Target, RNA polymerase sigma-54 factor from Gammaproteobacteria (possibly one domain of it): MAAKDLRDCLLIQLSQFDKTTPWLEEARLIISDHLDLLANHDFRTLMRVTRLKEDVLKEAVNLIQSLDRARAVDPDWRT
Starting binder, a 120-residue nanobody: QVQLQESGGGLVQAGGSLRLSCAASGSTRNILFTGWYRQAPGKEREFVAGILRSGGTLYADSVKGRFTISRDNDTVYLQMNSLKPEDTAVYYCAALARDSPNSYDYTQYWGQGTQVTVSS

Computed backbone of the complex, before any changes:
Amino acid sequence: MAAKDLRDCLLIQLSQFDKTTPWLEEARLIISDHLDLLANHDFRTLMRVTRLKEDVLKEAVNLIQSLDRARAVDPDWRT
Amino acid sequence: QVQLQESGGGLVQAGGSLRLSCAASGSTRNILFTGWYRQAPGKEREFVAGILRSGGTLYADSVKGRFTISRDNDTVYLQMNSLKPEDTAVYYCAALARDSPNSYDYTQYWGQGTQVTVSS
């Protein structure tokens, strides 16, 4: 799966959370504009470019890391 | 398909505690997120607390420090301490889960709700 497809996969998942769930906007920002920084674990730069405080960034990253990644979602998935 | 069964609601005095349970059955492996939401009469539903598949937890500001969400196998618990009259509401368990191995479509499943009433 290409990097573009991964970004779309993560954004689709976020869109299906109930809208009152916290940190959705912050997670979308990171996925949309800064996914490379997250992939490289560059949290200092992430804080600077997103202007998110450390505690908020941790919450948003935790939400993102819980999602099905493109590589973790297998079309031949068996339950 | 996921089915959710809430329990643990009731009447309690202010300052008291309750523990809500949300037992999930069916295709529970595919649950990304389980949350508690509440709705008081005449108000919009609001998020209370949630637990991610990773184990990470989320809380509304109004309940931080008083409520604790946890998970044991397919049952999610909400421990509610230091209850206030403003916590009075119907509490709903909800789970976001993938329904099909061949799509990225997710469905939010809801329980029927359990009443929590906190008297002053």

Sigma-54 is the subunit that directs bacterial RNA polymerase to a particular class of promoters. Every structure and every binding outcome below was computed; none was measured in a laboratory. Residues are numbered sequentially along each chain as shown, so nanobody numbers may differ from the usual antibody schemes.

The site on the target combines helix residues (Asp5, Ile12, Gln13, Gln16, Glu59, Asn62, Leu63, Ser66, Arg71) with loop residues (Phe17, Asp18, Thr20, Thr21, Pro22, Trp23, Leu67, Asp68). It is a mixed surface: greasy patches, amide side chains and acidic spots.

In the starting model, the binder's Phe33 (CDR1) and Leu96 (CDR3) cover target Phe17, while framework Phe47 lies against Thr20, Thr21 and Pro22. CDR2 supplies Leu52, against Asn62, Leu63 and Ser66, and Arg53, which forms a salt bridge with Asp68. Framework Arg45 pairs with Asp18, and Tyr106 (CDR3) rests on Gln13 and Gln16 and hydrogen-bonds to Asp68. This design is the first incumbent.

## Trial 1: Arg29His + Tyr104Ile

Arg29His in CDR1 and Tyr104Ile in CDR3 are made together, and the pair is predicted to bind worse than the incumbent, which stays. Arg29 has no lasting contact with the target. Tyr104 touches Cys9, and its backbone hydrogen-bonds to Gln16. The variant has no reliably modelled placement, so its new contacts cannot be read. Isoleucine lacks tyrosine's ring and hydroxyl, which may matter here, but the two swaps are not separated.

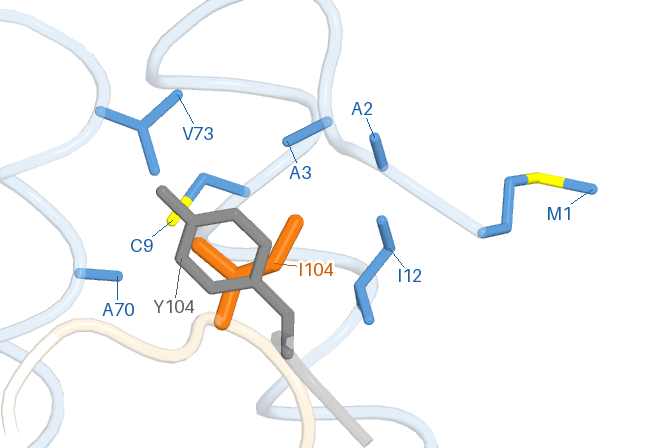
Tyr104Ile near target residues Cys9, Ile12 and Val73, with the old side chain gray, the new one orange and the target's residues blue. The close-ups each come from a single predicted structure, whose polar contacts are dashed; the text goes by what most predictions agree on, which may be fewer bonds.

## Trial 2: Arg98Val

The swap is Arg98Val, in CDR3, and it scores far below the incumbent, which is kept. In the incumbent's model, Arg98 only grazes target Asp68. Valine is shorter and uncharged, so it cannot offer the acid an opposite charge; that is a plausible reason for the loss. The size of the drop is more than so light a contact would suggest, and the variant's own pose is too uncertain to help.

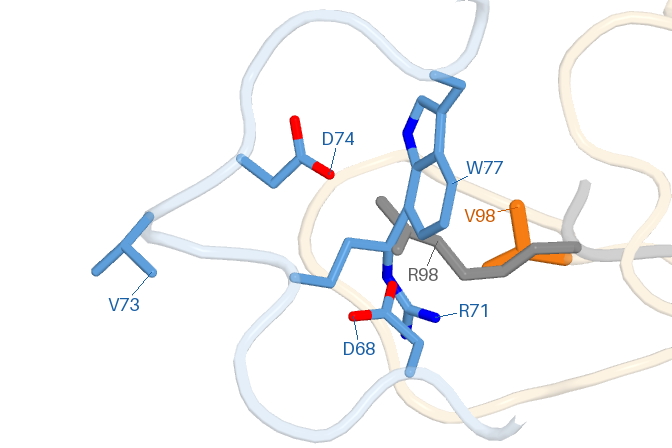
Arg98Val, with target residues Asp68, Arg71 and Trp77 among those drawn.

## Trial 3: Arg53Ala + Tyr106Lys

Arg53Ala (CDR2) and Tyr106Lys (CDR3) go in together, and the double variant underperforms the incumbent in silico by a wide margin. The incumbent stays. Both original residues reach Asp68: Arg53 by a salt bridge, alongside a side-chain hydrogen bond to the backbone of Ser66, and Tyr106 by a hydrogen bond, while also covering Gln13 and Gln16. Alanine can do none of Arg53's work, and lysine has no aromatic ring. Either loss could be costly, and this trial cannot say which dominates.

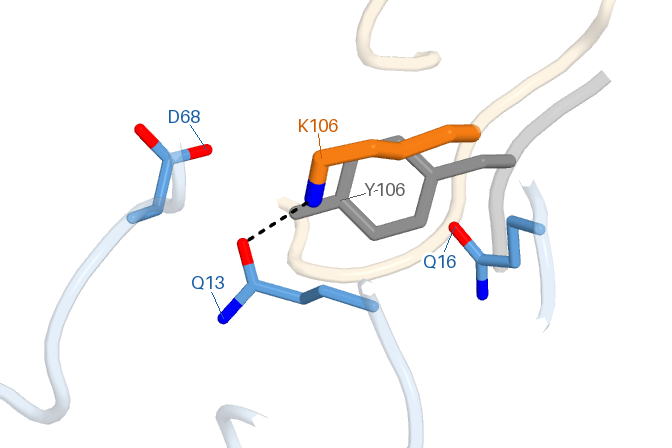
Tyr106Lys beside target residues Gln13, Gln16 and Asp68.

## Trial 4: Leu52Ser + Pro101Tyr

Here Leu52Ser (CDR2) is paired with Pro101Tyr (CDR3), and the result is level with the incumbent, which is not replaced. Leu52 spans Asn62, Leu63 and Ser66; the smaller serine keeps only Ser66. Tyr101, in place of a proline with no lasting contact, reaches target Trp77. Elsewhere Trp110 gains Asp18, but Arg53 loses its hydrogen bond to the backbone of Ser66. Gains and losses may roughly cancel, though the contacts cannot prove it.

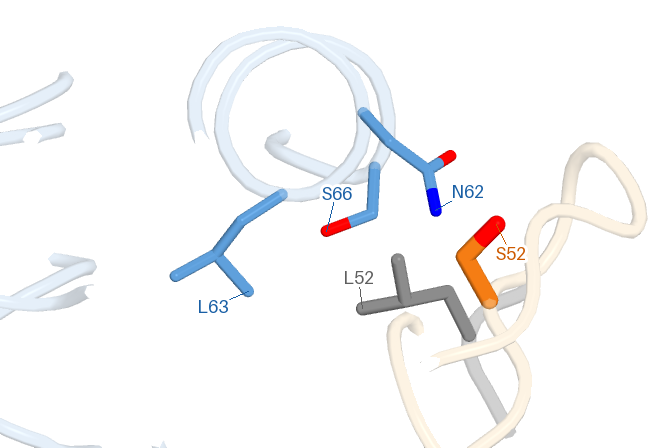
Leu52Ser beside target residues Asn62, Leu63 and Ser66.

## Trial 5: Asp99Tyr + Gln108Asn

Asp99Tyr and Gln108Asn, both in CDR3, are combined, and the variant is predicted to bind better. It becomes the new incumbent. Residue 99 has no lasting target contact before or after. Gln108 merely brushes Gln16 and Asp18, whereas the shorter Asn108 makes a side-chain hydrogen bond to the backbone of Gln16. That bond is a reasonable candidate for the gain, although the backbone hydrogen bonds from Tyr104 and Tyr106 to Gln16 disappear, and the swaps came as a pair.

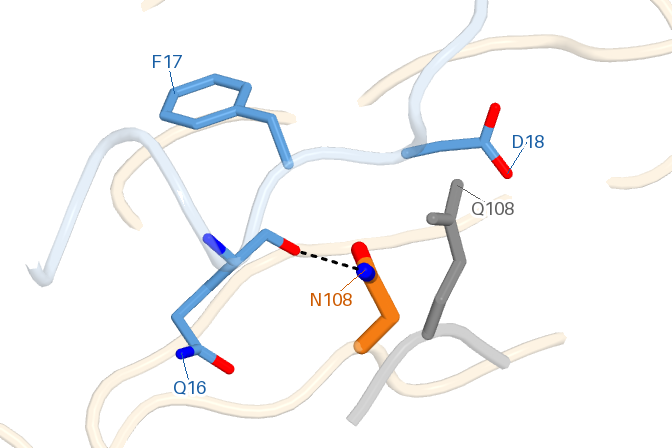
Gln108Asn near target residues Gln16, Phe17 and Asp18.

## Trial 6: Thr57Lys + Leu58Tyr

Thr57Lys and Leu58Tyr are neighbors in CDR2, and together they score far below the incumbent, which holds its place. The local picture looks generous: Leu58 sits on Pro22 and Trp23, while Tyr58 keeps Trp23, adds Glu59 and gains hydrogen bonds to Asn62 and to the backbone of Glu59 and Leu63. Lys57 still only skims Glu59. Yet the salt bridge between Arg98 and Asp68 is gone, which may outweigh the new contacts. More contacts do not guarantee a better prediction.

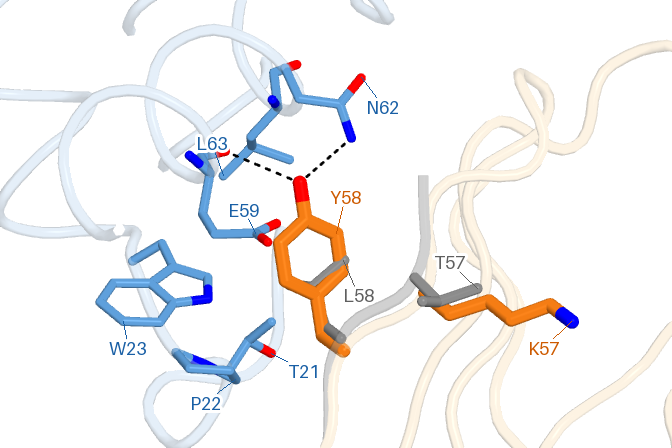
Leu58Tyr and Thr57Lys, with target residues Trp23, Glu59 and Asn62 among those drawn.

## Trial 7: Leu32Val

Leu32Val, in CDR1, is tried alone. In silico it underperforms by a large margin, and the incumbent remains. Leu32 lies close to Gln13, Ser66 and Asp68 but makes only light contact with them in this model. Valine is a little smaller and equally greasy, so it may fill the space less well. Such modest contacts do not account for so large a drop, and the variant yields no trustworthy pose to compare.

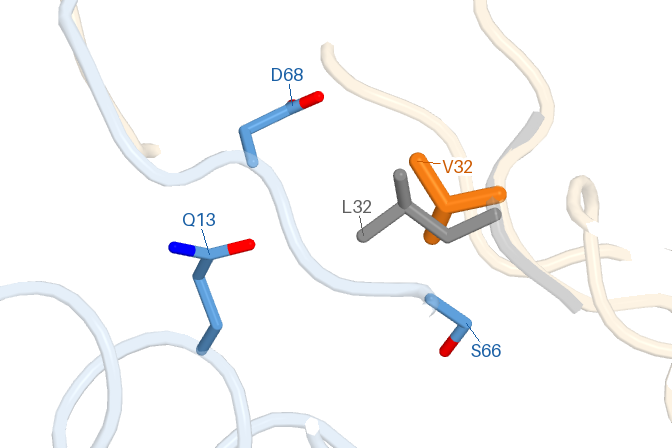
Leu32Val near target residues Gln13, Ser66 and Asp68.

## Trial 8: Leu96Phe

The single swap Leu96Phe, in CDR3, is predicted to bind worse, so the incumbent stays. Leu96 covers Gln16 and Phe17. Phenylalanine keeps both, adds Gln13, and comes with a regained backbone hydrogen bond from Tyr106 to Gln16. Against that, the backbone hydrogen bond from Phe47 to Thr20 is lost. The bulkier ring may disturb its surroundings, but the contacts alone do not settle the matter.

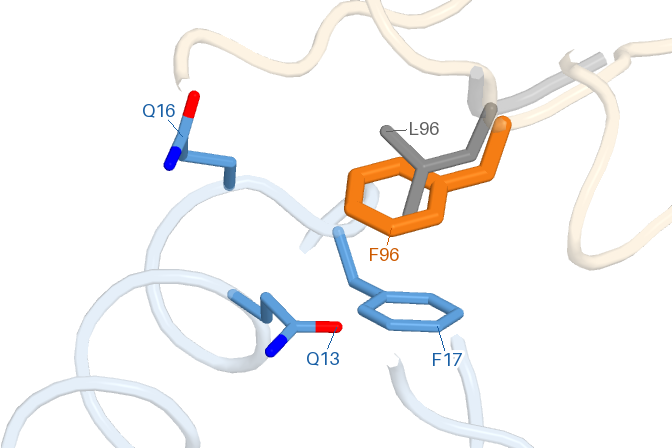
Leu96Phe beside target residues Gln13, Gln16 and Phe17.

## Trial 9: Leu58Glu + Ser103Thr

Leu58Glu (CDR2) joins Ser103Thr (CDR3), and the pair scores far below the incumbent, which is retained. Leu58 rests on Pro22 and Trp23, a greasy patch of the target; Ser103 has no lasting contact. Putting a negative charge against that patch, with target Glu59 close by, is a likely source of trouble. The variant's placement is not dependable, and Ser103Thr cannot be formally cleared.

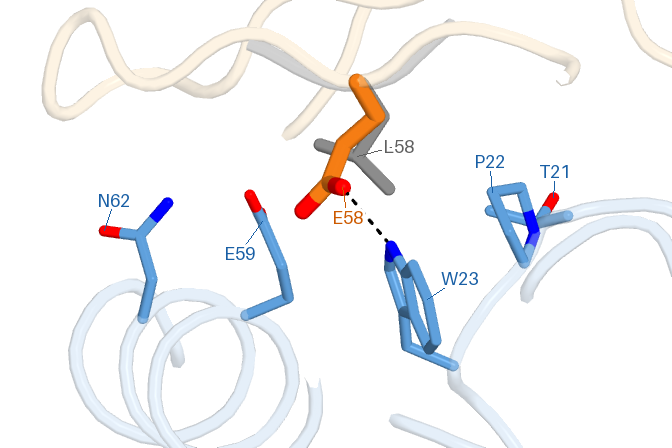
Leu58Glu near target residues Pro22, Trp23 and Glu59.

## Trial 10: Pro101Asn + Tyr104Arg

Pro101Asn and Tyr104Arg, both in CDR3, are introduced together. The variant outperforms the incumbent in silico and takes its place. Pro101 had been touching Trp77, and Asn101 has no lasting contact. Tyr104 had skimmed the stretch from Asp68 to Arg71, and Arg104 now lies against Arg71. Two positive side chains side by side is not an obvious advantage, so the listed contacts do not explain the gain, nor do they show which swap supplies it.

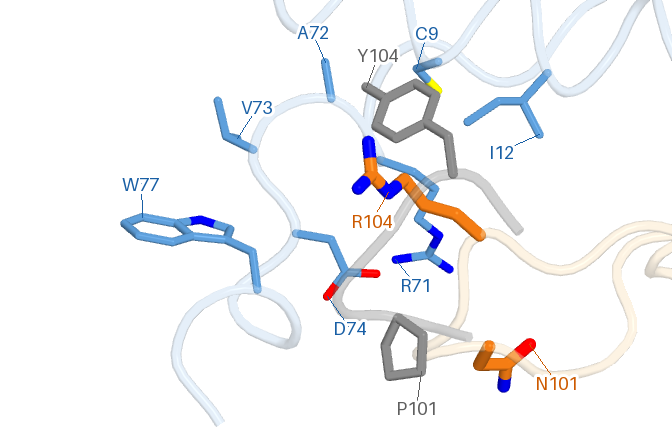
Tyr104Arg and Pro101Asn, with target residues Arg71, Asp74 and Trp77 among those drawn.

## Trial 11: Thr57Ala + Arg98Lys

Thr57Ala (CDR2) and Arg98Lys (CDR3) are made together, and the double variant is predicted to bind far worse. The incumbent is unchanged. Thr57 only skims Glu59, whereas Arg98 forms a salt bridge with Asp68. Lysine keeps the positive charge but has a different shape and a smaller polar head, so charge alone may not be enough at position 98. Thr57Ala came along too, and no dependable pose shows what replaces the lost contacts.

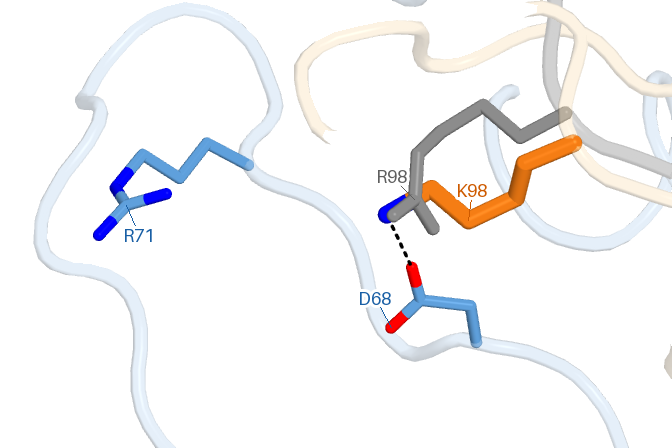
Arg98Lys beside target residues Asp68 and Arg71.

## Trial 12: Ser54Trp + Asn108Glu

Ser54Trp (CDR2) is combined with Asn108Glu (CDR3), and the result falls far below the incumbent, which carries on. Ser54 lies lightly by Asn62 and Ser66, and Asn108 by Gln16, Phe17 and Asp18. Tryptophan is much larger than serine, and glutamate brings a negative charge near the acidic Asp18. Either could hurt; with both present and no firm pose, the blame cannot be divided.

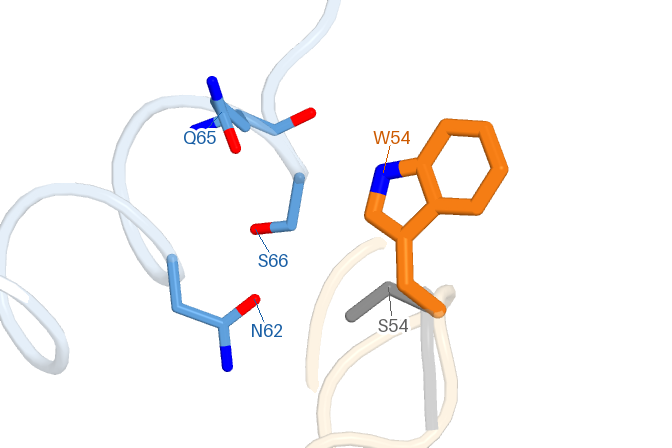
Ser54Trp laid onto the earlier design's pose, with target residues Asn62, Gln65 and Ser66.

## Trial 13: Leu32Phe

Leu32Phe makes position 32 in CDR1 larger, and it is predicted to bind worse than the incumbent, which stays. Leu32 makes only light contacts, while Phe32 settles firmly on Gln13, Phe17 and Leu67. Glu44 also gains a salt bridge with target Lys19. However, Phe33 loses Thr21, and Arg53 loses both its salt bridge with Asp68 and its hydrogen bond to the backbone of Ser66. The larger ring may be gaining its own contacts at its neighbors' expense.

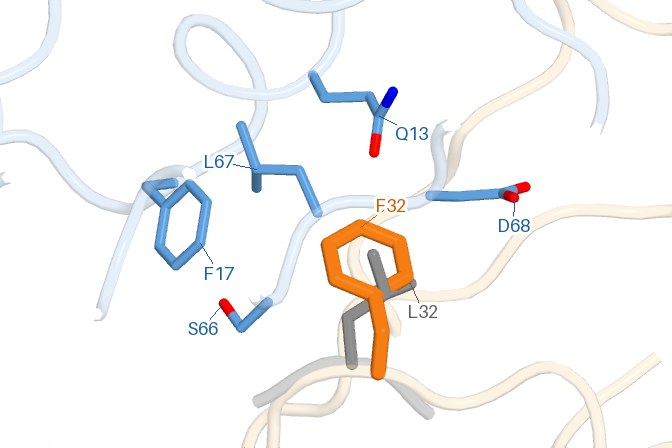
Leu32Phe, with target residues Gln13, Phe17 and Leu67 among those drawn.

## Trial 14: Arg98Leu

Arg98Leu is tested by itself, and it scores far below the incumbent, which is kept. Arg98 is in a salt bridge with Asp68; Leu98 lies against Arg71 instead. The salt bridge from Arg53 to Asp68 vanishes as well. An uncharged side chain cannot pair with the acid, so losing this charge match probably explains much of the fall.

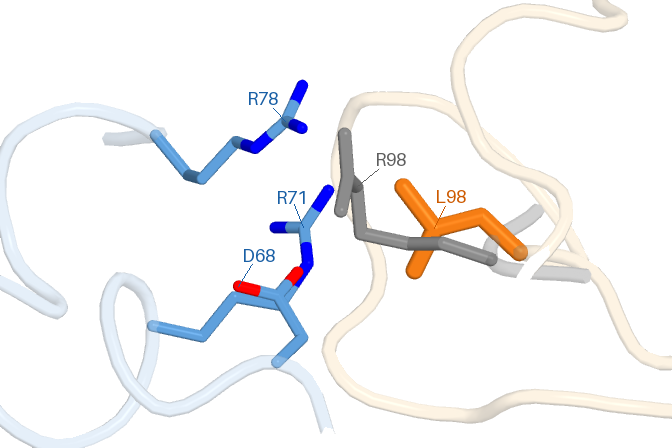
Arg98Leu near target residues Asp68, Arg71 and Arg78.

## Trial 15: Gly56Lys + Arg98Pro

Gly56Lys (CDR2) and Arg98Pro (CDR3) are paired, and the variant underperforms in silico; the incumbent stays. Lys56 gains contact with Asn62, and Pro98 touches Arg71. Arg53 and Arg104 pick up side-chain hydrogen bonds to the backbone of Leu67 and Arg71 respectively. Even so, both salt bridges to Asp68, from Arg98 and from Arg53, are lost, and the new contacts apparently do not make up for them.

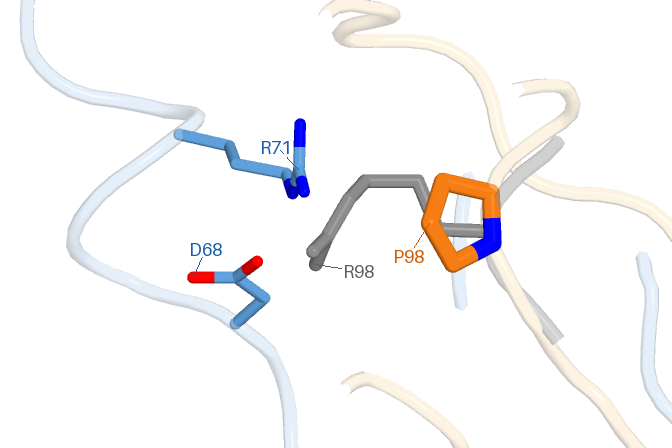
Arg98Pro beside target residues Asp68 and Arg71.

## Trial 16: Tyr99Asp

Tyr99Asp returns position 99 in CDR3 to the residue of the starting design. It scores above the incumbent and replaces it. Neither side chain has a lasting contact with the target, so the interface gives no direct reason. The result does hint that Asp99Tyr was not the helpful half of trial 5, though the surrounding sequence has changed since then.

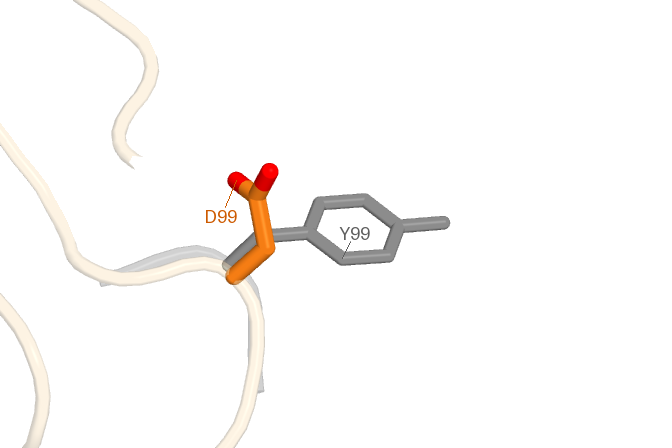
Tyr99Asp, where no target residue is close enough to be drawn.

## Trial 17: Tyr106Asn

Tyr106Asn, in CDR3, stands alone, and it is predicted to bind far worse than the incumbent, which remains. Tyr106 covers Gln13, Gln16 and Asp68 and hydrogen-bonds to Asp68. Asparagine is polar but small and has no ring, so it probably cannot cover the same area. Its pose is too uncertain to show more.

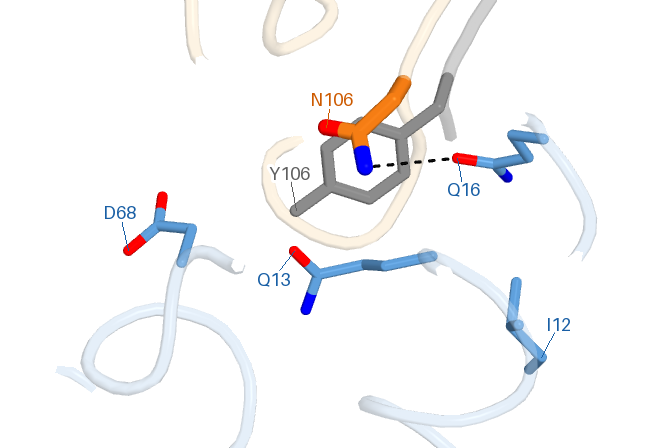
Tyr106Asn, with target residues Gln13, Gln16 and Asp68 among those drawn.

## Trial 18: Arg104Ile

Arg104Ile is made alone in CDR3, and it falls far below the incumbent, which is kept. In this model Arg104 lies lightly by Asp5 and Ile12. Isoleucine removes a positive charge near an acidic residue, a plausible reason for the loss, although the light contact does not explain its size.

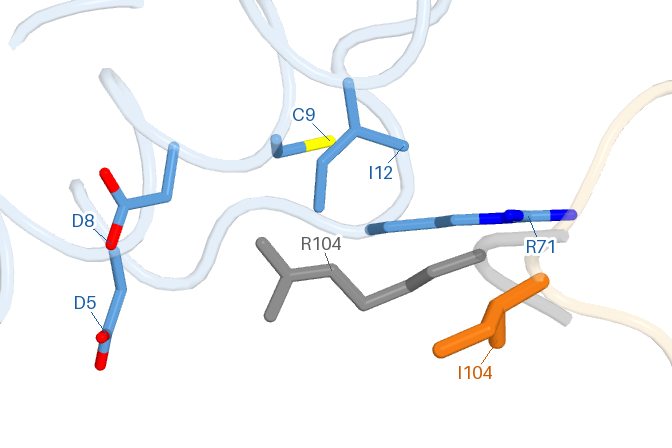
Arg104Ile near target residues Asp5, Ile12 and Arg71, among others.

## The final design

The best design is the one from trial 16. It differs from the start by Pro101Asn, Tyr104Arg and Gln108Asn, and is predicted to bind far better. Its modelled interface is confident.

Final binder: QVQLQESGGGLVQAGGSLRLSCAASGSTRNILFTGWYRQAPGKEREFVAGILRSGGTLYADSVKGRFTISRDNDTVYLQMNSLKPEDTAVYYCAALARDSNNSRDYTNYWGQGTQVTVSS

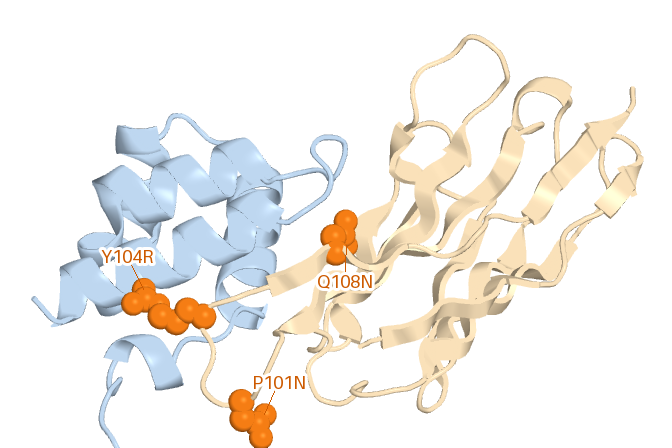
The whole final complex, with the target pale blue, the binder pale orange and the side chains that differ from the start as orange spheres.

## What this target wants from a binder

The predictions favor a positive cluster around target Asp68. Arginine at 98 is the best-supported choice: valine and leucine alone fall far behind, and proline and lysine also lose, each alongside another swap. Arg53 reaches the same acid, but its removal was tested only together with a change at Tyr106. Position 106 wants tyrosine, whose ring covers Gln13 and Gln16 while it hydrogen-bonds to Asp68.

The greasy contacts need fit as well as bulk. Leucine is favored at 32 over both smaller valine and larger phenylalanine, and at 96 over phenylalanine. At 58, leucine suits Pro22 and Trp23; glutamate and tyrosine both lose, each with a companion swap. Leu52 is less clear, since serine there came out level alongside Pro101Tyr.

At the edge of CDR3, arginine at 104 is clearly favored over isoleucine, and asparagine at 108 looks helpful, though it was never isolated. Phe33, Tyr37, Arg45, Phe47 and Trp110 also carry the modelled interface but were never varied, so keeping them is the cautious choice. What the predictions advise against is removing positive charge near Asp68, placing acid by Pro22 and Trp23, and enlarging a side chain merely to collect contacts.